# Side-chain swaps in a minibinder against a Prymnesiophyceae ABM domain-containing protein

Target sequence: MGWVLSIKMTFGSAAERDRFGELFRPLAEWVTANEPNTLAYDLLLSDKDECVACVFERYATKADLATHQQSEPFKAFKAGLAEAEAAGTIHRVSVDGHSFNEAQVGHMQRRG

Starting binder sequence: EELTEEEKAVIQLYLEIIQKYINEEEIDFEELEPEVLEILQKRLDKVKNEERKKRILNAIRIEIEMVKNGGM

Backbone model:
Amino acid sequence: MGWVLSIKMTFGSAAERDRFGELFRPLAEWVTANEPNTLAYDLLLSDKDECVACVFERYATKADLATHQQSEPFKAFKAGLAEAEAAGTIHRVSVDGHSFNEAQVGHMQRRG
Amino acid sequence: EELTEEEKAVIQLYLEIIQKYINEEEIDFEELEPEVLEILQKRLDKVKNEERKKRILNAIRIEIEMVKNGGM
Repeated sequence: MGWVLSIKMTFGSAAERDRFGELFRPLAEWVTANEPNTLAYDLLLSDKDECVACVFERYATKADLATHQQSEPFKAFKAGLAEAEAAGTIHRVSVDGHSFNEAQVGHMQRRG
Repeated sequence: EELTEEEKAVIQLYLEIIQKYINEEEIDFEELEPEVLEILQKRLDKVKNEERKKRILNAIRIEIEMVKNGGM
């Protein structure tokens, strides 16, 4: 059913990972309130490497990603991140992104 | 730190380029087309601060890697 995007990022420091999270929060809150077809939009923090985070996204269909990426809050987030990177307040060392089709394994049906 | 108008202009340009590729779902995004690269390079050449130019180039590299790997 769903289409999933996993974006793992390595930052230059723990503080920069924290600043990314602060920038990301208003976007994530807007997505939660305004995008019913974005079924998950989570910031995940590595428990092994304080410089590593992942943004986990689940959409009802692949086309819903395009709707999300054309939104003004998404564009504002990308602009703010680009400015922070140019200014040196957030540095992304590397990124590892991948997309998936849901396999419909592990989903539970309601019992009863 | 305050960004100069030249730095803001190059950032705006590459965000527009990346957004265009996202909107068109371009599959062959191994490297930017020569015409696009030329325009971007001309804007980058106006950036005087070498440290900021390096940061902007890194940001562009990261965004391209996100598109190349199917993630956005």

The target is an ABM domain-containing protein from Prymnesiophyceae, possibly one domain of a longer chain. The site combines a helical surface, including target Q69, K78 and A82 through A87, with a neighboring loop and strand around target R92 through V95. The 72-residue binder meets it mainly through helices 1 and 3. All structures and binding effects described here are computational estimates, and none has been checked by experiment.

Each candidate is made from the incumbent, the best design up to that point, and is compared with it. Swaps always refer to binder residues.

## Candidate 1: L15W, R55E, A59I

In helix 1, binder L15 rests against target K78, A79 and A82. In helix 3, binder R55 lies along target E85 through G88 and hydrogen-bonds to the backbone of A86 and A87, while binder A59 touches target E85.

Together, the swaps are predicted to weaken binding greatly. No reliable bound arrangement emerges, so new contacts cannot be assigned. Larger side chains at 15 and 59 may crowd the interface, and a glutamate near target E85 may be repelled.

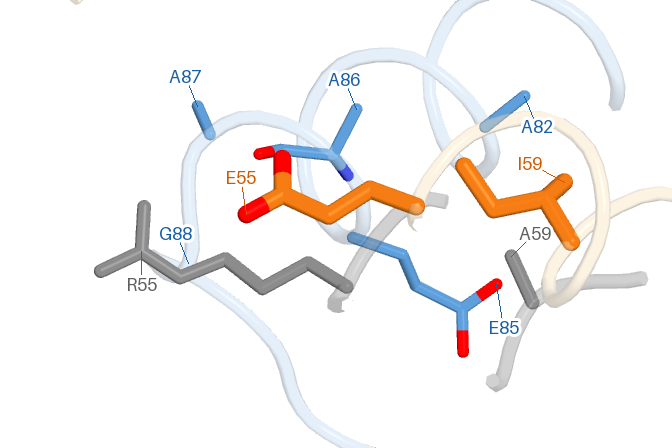
Binder swaps R55E and A59I beside target A82 and E85 through G88, with old side chains gray, new ones orange and target residues blue. Throughout, dashed lines are the polar contacts of just the one model drawn; the text goes by what most predictions agree on, which may be fewer bonds.

## Candidate 2: I56M, N58H, N69G

All three positions lie in helix 3. Binder I56 contacts target A86, binder N58 hydrogen-bonds to the backbone of target R92, and binder N69 grazes target G97 and H98.

This combination is computed to be favorable and becomes the incumbent. M56 stays against target A86, H58 keeps the R92 bond while adding contact with target H91, and G69 forms a main-chain hydrogen bond with the backbone of target S99. Binder I11 and R52 gain packing against target E83 and A86, respectively, although binder L15 and Q19 give up some contacts. Closer fit along the target's helix, loop and strand may explain the gain, but no single swap can be credited.

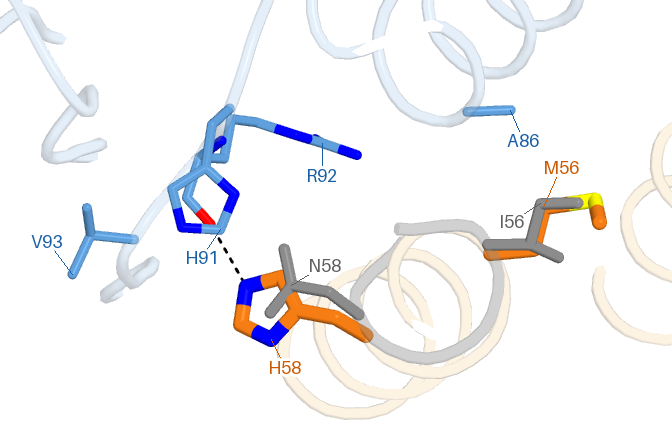
Binder swaps N58H and I56M with target A86, H91, R92 and V93.

## Candidate 3: I22V, I62T, G71E

Binder I62, in helix 3, sits against target R92, S94 and V95. Binder I22 in helix 1 only brushes target Q69, and binder G71 in the terminal loop lightly meets target L5, L65 and Q69.

The set is predicted to weaken binding. T62 retains packing only with target V95, while V22 and E71 remain peripheral. A smaller, polar residue at 62 probably covers the strand less well, though its effect is not isolated.

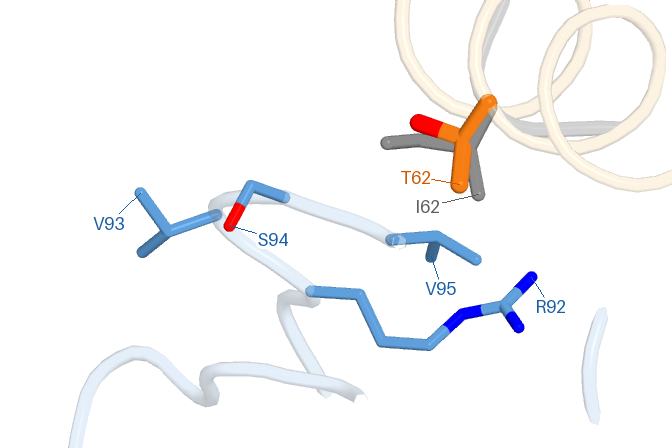
Binder swap I62T facing target R92 through V95.

## Candidate 4: E1I, I11M, R52N

Binder E1, at the amino terminus, skims target A87. Binder I11 in helix 1 contacts target A82 and E83, and binder R52 in helix 3 leans on target A86.

The result is computed to be strongly unfavorable. I1 remains marginal, M11 keeps target A82 but loses E83, and N52 hardly reaches A86. Binder R55 also loses its hydrogen bonds to the target backbone, suggesting a general loosening around the end of the target helix.

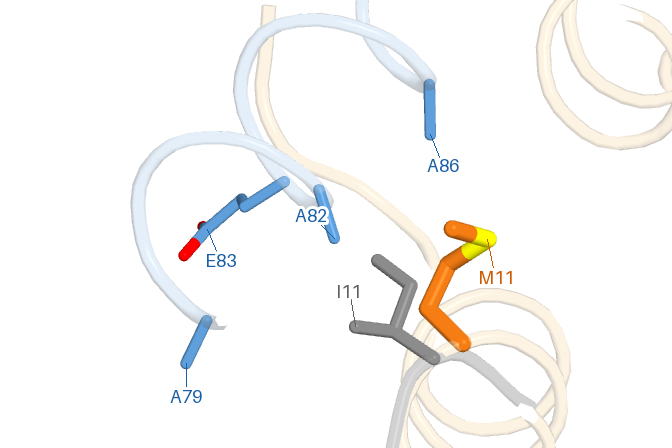
Binder swap I11M near target A79, A82, E83 and A86.

## Candidate 5: G69T

Binder G69, at the end of helix 3, shares a main-chain hydrogen bond with target S99.

Predicted binding is essentially unchanged with threonine, and the incumbent stays. T69 trades that bond for packing against target G97 and H98, while binder Q19 and I22 engage target Q69. These gains may offset the loss, so the S99 bond appears replaceable.

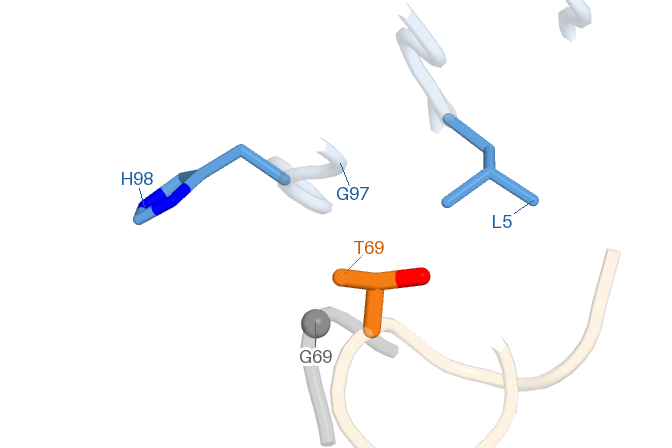
Binder swap G69T with target L5, G97 and H98.

## Candidate 6: K8L, I11H, R55D

In helix 1, binder K8 has only glancing contact with target E83, whereas binder I11 rests on target A82 and E83. Binder R55 spans target E85 through G88 and bonds to the backbone there.

These swaps are predicted to weaken binding severely, and the modeled complex is too uncertain to describe. Histidine may suit the alanine-rich surface poorly. Aspartate may also be unwelcome at the carboxyl end of the target helix, where exposed carbonyl oxygens generally prefer hydrogen-bond donors.

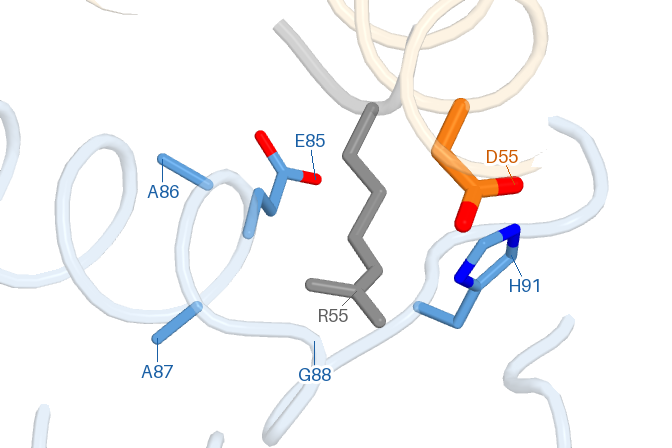
Binder swap R55D beside target E85 through G88 and H91.

## Candidate 7: I11F, L15I, I62V

Binder I11 covers target A82 and E83, binder L15 covers target K78 and A79, and binder I62 lies across target R92, S94 and V95.

Although every replacement is hydrophobic, the combination is computed to be highly unfavorable. F11 keeps only target A82, I15 has no persistent partner, and V62 keeps only target V95. Binder L3 also loses its packing with target A86 and A87. Side-chain shape therefore seems to matter as well as hydrophobicity.

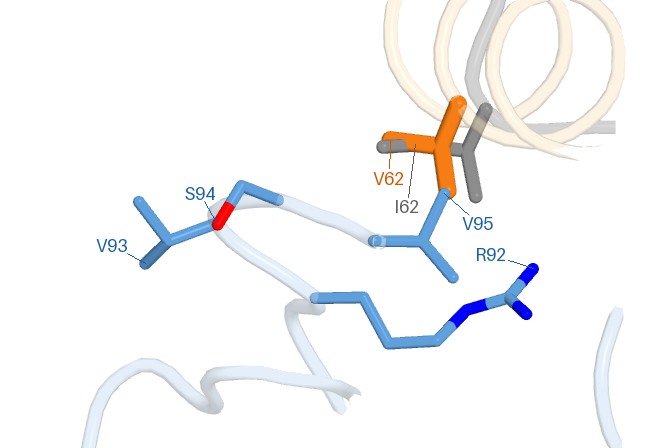
Binder swap I62V against target R92 through V95.

## Candidate 8: R52A

Binder R52 lies against target A86 from helix 3.

Shortening it to alanine is predicted to weaken binding. A52 scarcely reaches target A86, and binder R55 loses its bond to the backbone of target A87, although binder G70 gains one to target S99. The long aliphatic stem of arginine probably supplies packing that a methyl group cannot.

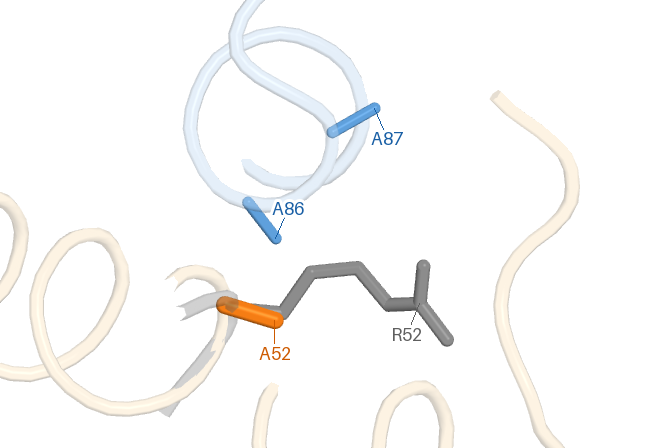
Binder swap R52A near target A86 and A87.

## Candidate 9: Q12E, Q19N, R55K

In helix 1, binder Q12 has no stable target contact, and binder Q19 grazes target Q69 and F74. Binder R55 provides packing and backbone hydrogen bonds around target A86.

The three swaps are computed to be unfavorable. E12 still has no steady partner, and N19 gains a hydrogen bond to target Q70. K55 touches target A86 and G88 without the backbone bonds, and binder R52 loses its packing with A86. Losses at this helix end plausibly outweigh the new bond.

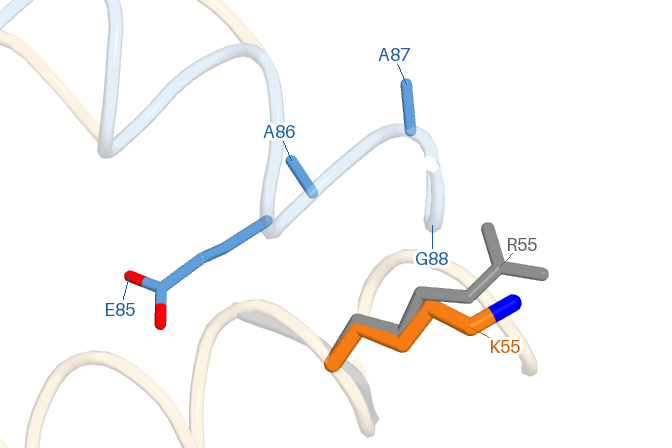
Binder swap R55K with target E85 through G88.

## Candidate 10: L15V

Binder L15 extends from helix 1 to target K78 and A79.

Valine here is predicted to weaken binding sharply. V15 keeps target K78 but loses A79. Binder Y14 now meets target A82 and binder Q19 bonds to target Q69, while binder R55 loses its bond to target A87. The shorter, β-branched side chain probably fills the space between the helices poorly, prompting them to adjust.

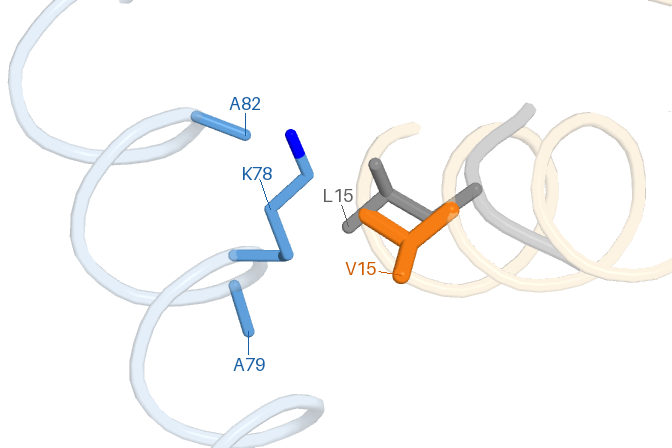
Binder swap L15V facing target K78, A79 and A82.

## Candidate 11: R55N

Binder R55 runs along target E85 through G88, donating hydrogen bonds to the backbone of A86 and A87.

The swap is computed to be roughly neutral and is not carried forward. N55 covers less surface but still contacts target A86 and bonds to its backbone. That interaction may matter more than length or positive charge, consistent with its hydrogen bond being absent in the lysine-containing candidate.

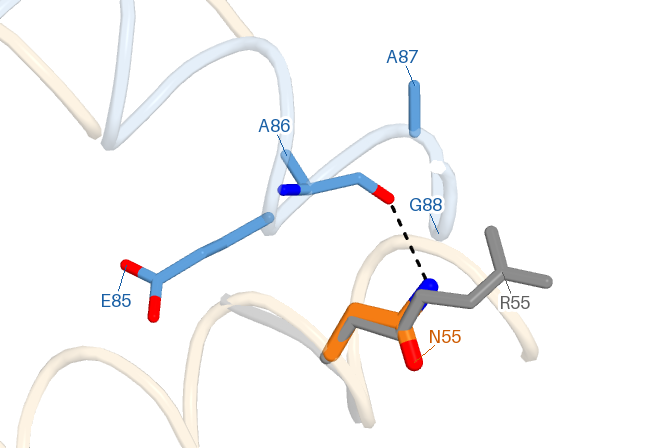
Binder swap R55N alongside target E85 through G88.

## Candidate 12: A59S, M66V, G69A

Along helix 3, binder A59 touches target E85, binder M66 reaches target I7 and V95, and binder G69 bonds to the main chain of target S99.

Little change in binding is predicted, and the incumbent is retained. S59 adds a hydrogen bond to target E85, V66 keeps V95 but loses I7, and A69 exchanges the S99 bond for contact with target G97. Binder Q19 and I22 also engage target Q69. Gains and losses may cancel, so the swaps need not be individually neutral.

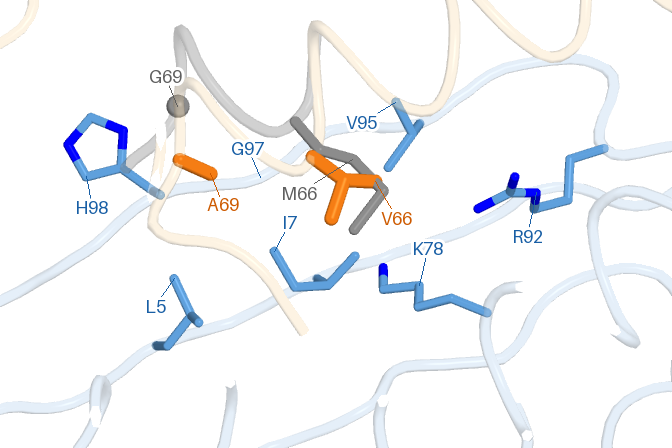
Binder swaps G69A and M66V with target residues including I7, V95, G97 and H98.

## Candidate 13: E1W, G70S, G71Y

These positions lie in the terminal loops. Binder E1 brushes target A87, binder G70 skims target W3, L5, L65 and S99, and binder G71 skims target L5, L65 and Q69.

The combination is computed to be unfavorable. Yet W1 lies against target E83, A84 and A87, the S70 backbone bonds to target S99, and Y71 contacts target K62 and L65 and bonds to Q69. Binder R52 does lose its packing with target A86, but the contacts do not clearly explain the outcome.

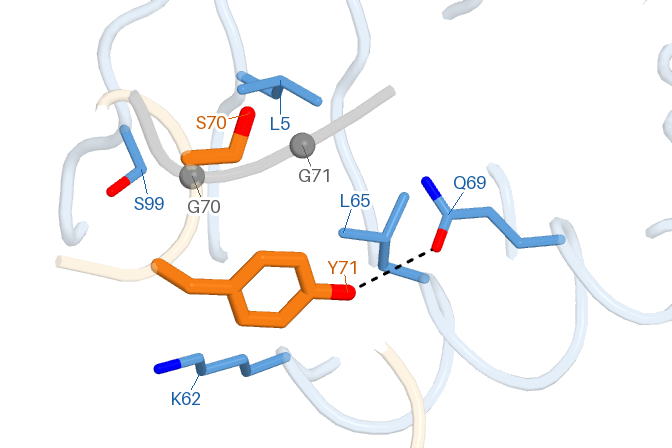
Binder swaps G71Y and G70S near target L5, K62, L65, Q69 and S99, with the old binder superimposed on the new pose.

## Candidate 14: I22Q

Binder I22, in helix 1, makes only slight contact with target Q69.

Glutamine is predicted to strengthen binding, and this candidate becomes the incumbent, adding I22Q to I56M, N58H and N69G. Q22 hydrogen-bonds to target Q69, and binder Q19 regains its bond to that residue's backbone. A longer, more flexible side chain probably reaches a partner that isoleucine engages poorly.

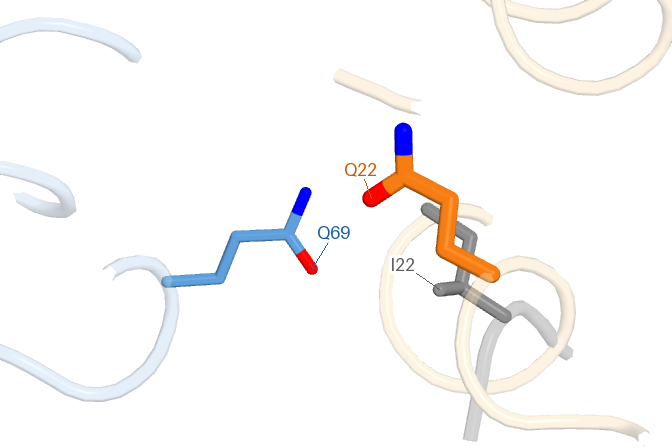
Binder swap I22Q beside target Q69.

## Candidate 15: M56V

Binder M56, in helix 3, rests on target A86.

Its replacement with valine is computed to be strongly unfavorable. V56 still touches target A86, so the contacts leave the result unexplained. Valine is shorter and, like the original isoleucine, β-branched; methionine may fill the space or support the helix better.

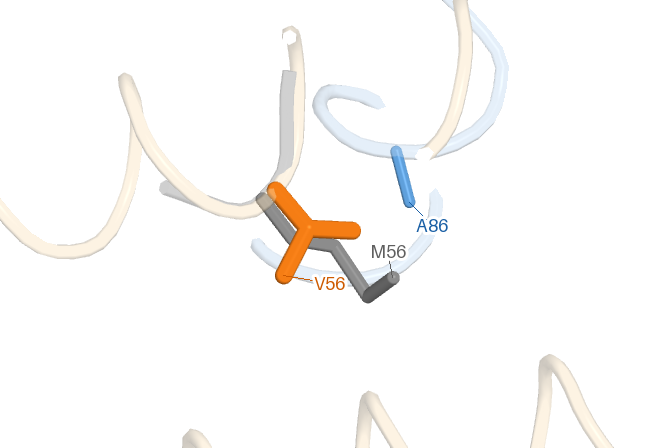
Binder swap M56V next to target A86.

## Candidate 16: Q22M

Binder Q22 hydrogen-bonds to target Q69.

Methionine leaves predicted binding about level, so glutamine is kept. M22 lies against target Q69 without the hydrogen bond, and binder L15 gains contact with target A82. Since glutamine and methionine are similar in length, reach may count for more than polarity here.

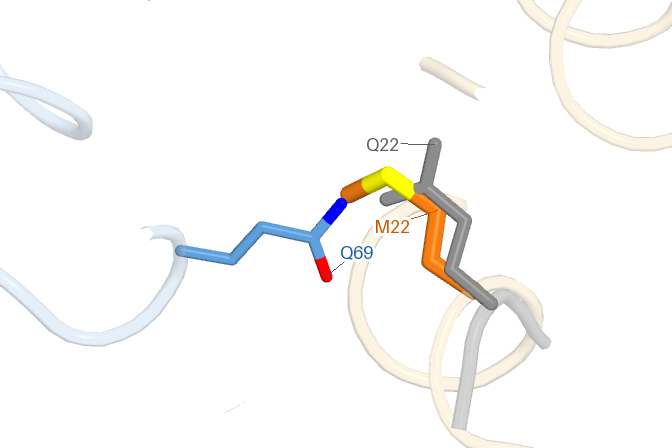
Binder swap Q22M with target Q69.

## Candidate 17: L15V

This swap is now made in the incumbent carrying Q22, where binder L15 still contacts target K78 and A79.

It is again predicted to weaken binding, though by less than before. V15 only grazes target K78 and A82. Binder Y14 picks up target A82, and the backbone of binder M72 bonds to target Q69, perhaps compensating in part. In both backgrounds, valine seems too short to replace leucine.

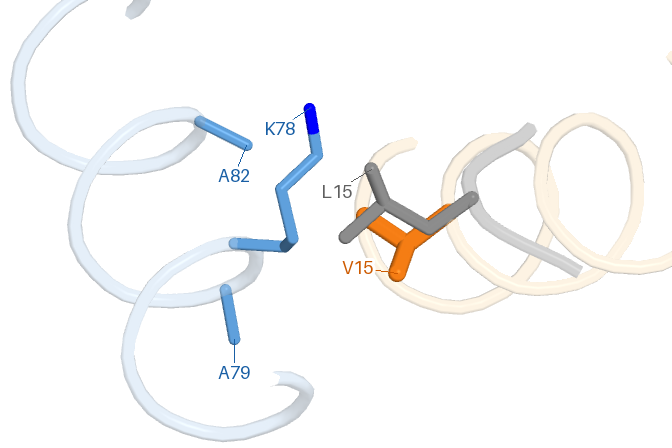
Binder swap L15V near target K78, A79 and A82.

## Candidate 18: Q19H, R52H, M66T

Binder Q19 bonds to the backbone of target Q69, binder R52 leans on target A86, and binder M66 contacts target I7 and V95.

This set is computed to be unfavorable. H19 preserves the backbone bond, but H52 only brushes target A86 and A87, and T66 makes light contact with target I7, K78, R92 and V95. Binder M72 gains contact with target V55. Reduced packing at 52 and 66 is the likely cause, though their contributions cannot be separated.

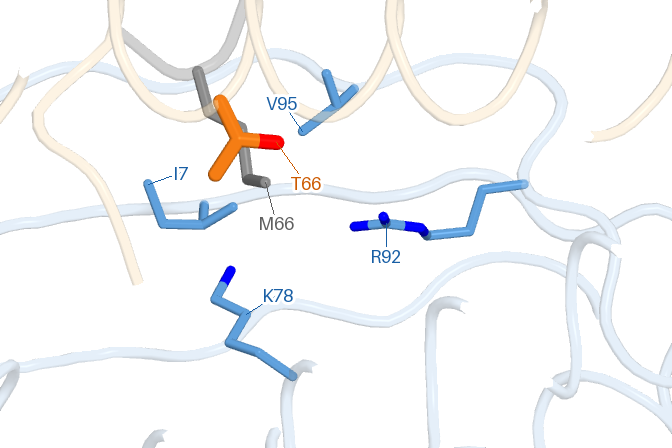
Binder swap M66T among target I7, K78, R92 and V95.

## The final design and what the target favors

The best design overall is candidate 14, which carries I22Q, I56M, N58H and N69G. It is predicted to bind more strongly than the starting design, and its interface is modeled with confidence.

Final binder sequence: EELTEEEKAVIQLYLEIIQKYQNEEEIDFEELEPEVLEILQKRLDKVKNEERKKRMLHAIRIEIEMVKGGGM

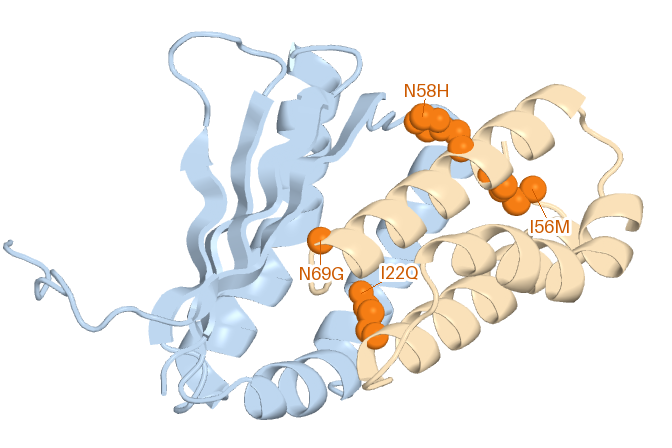
The whole final complex, with the target pale blue, the binder pale orange and side chains that differ from the start as orange spheres.

The predictions favor side chains long enough to pack closely against the target's alanine-rich helix. Single swaps give the clearest support to binder L15, facing target K78 and A79, and to binder R52 and M56, both facing target A86. Binder L3 and I11 extend this surface. At binder position 55, a hydrogen-bond donor that reaches the backbone of target A86 appears suitable, whether arginine or asparagine.

Along the target's loop and strands, the favored design places binder H58 against target H91 and R92, and hydrophobic I62 and M66 around target V95, although these positions change only alongside others. Binder E63, never varied, forms salt bridges with target K78 and R92. Near target Q69, the predictions favor a long, flexible residue at binder position 22, either glutamine or methionine, while binder position 69 accepts glycine or threonine.

The predictions argue against valine at binder positions 15 and 56 and alanine at 52. With less certainty, because the evidence comes from combined swaps, they also disfavor acidic residues at 55, smaller residues at 62, replacement of I11, and bulky aromatic residues in the terminal loops.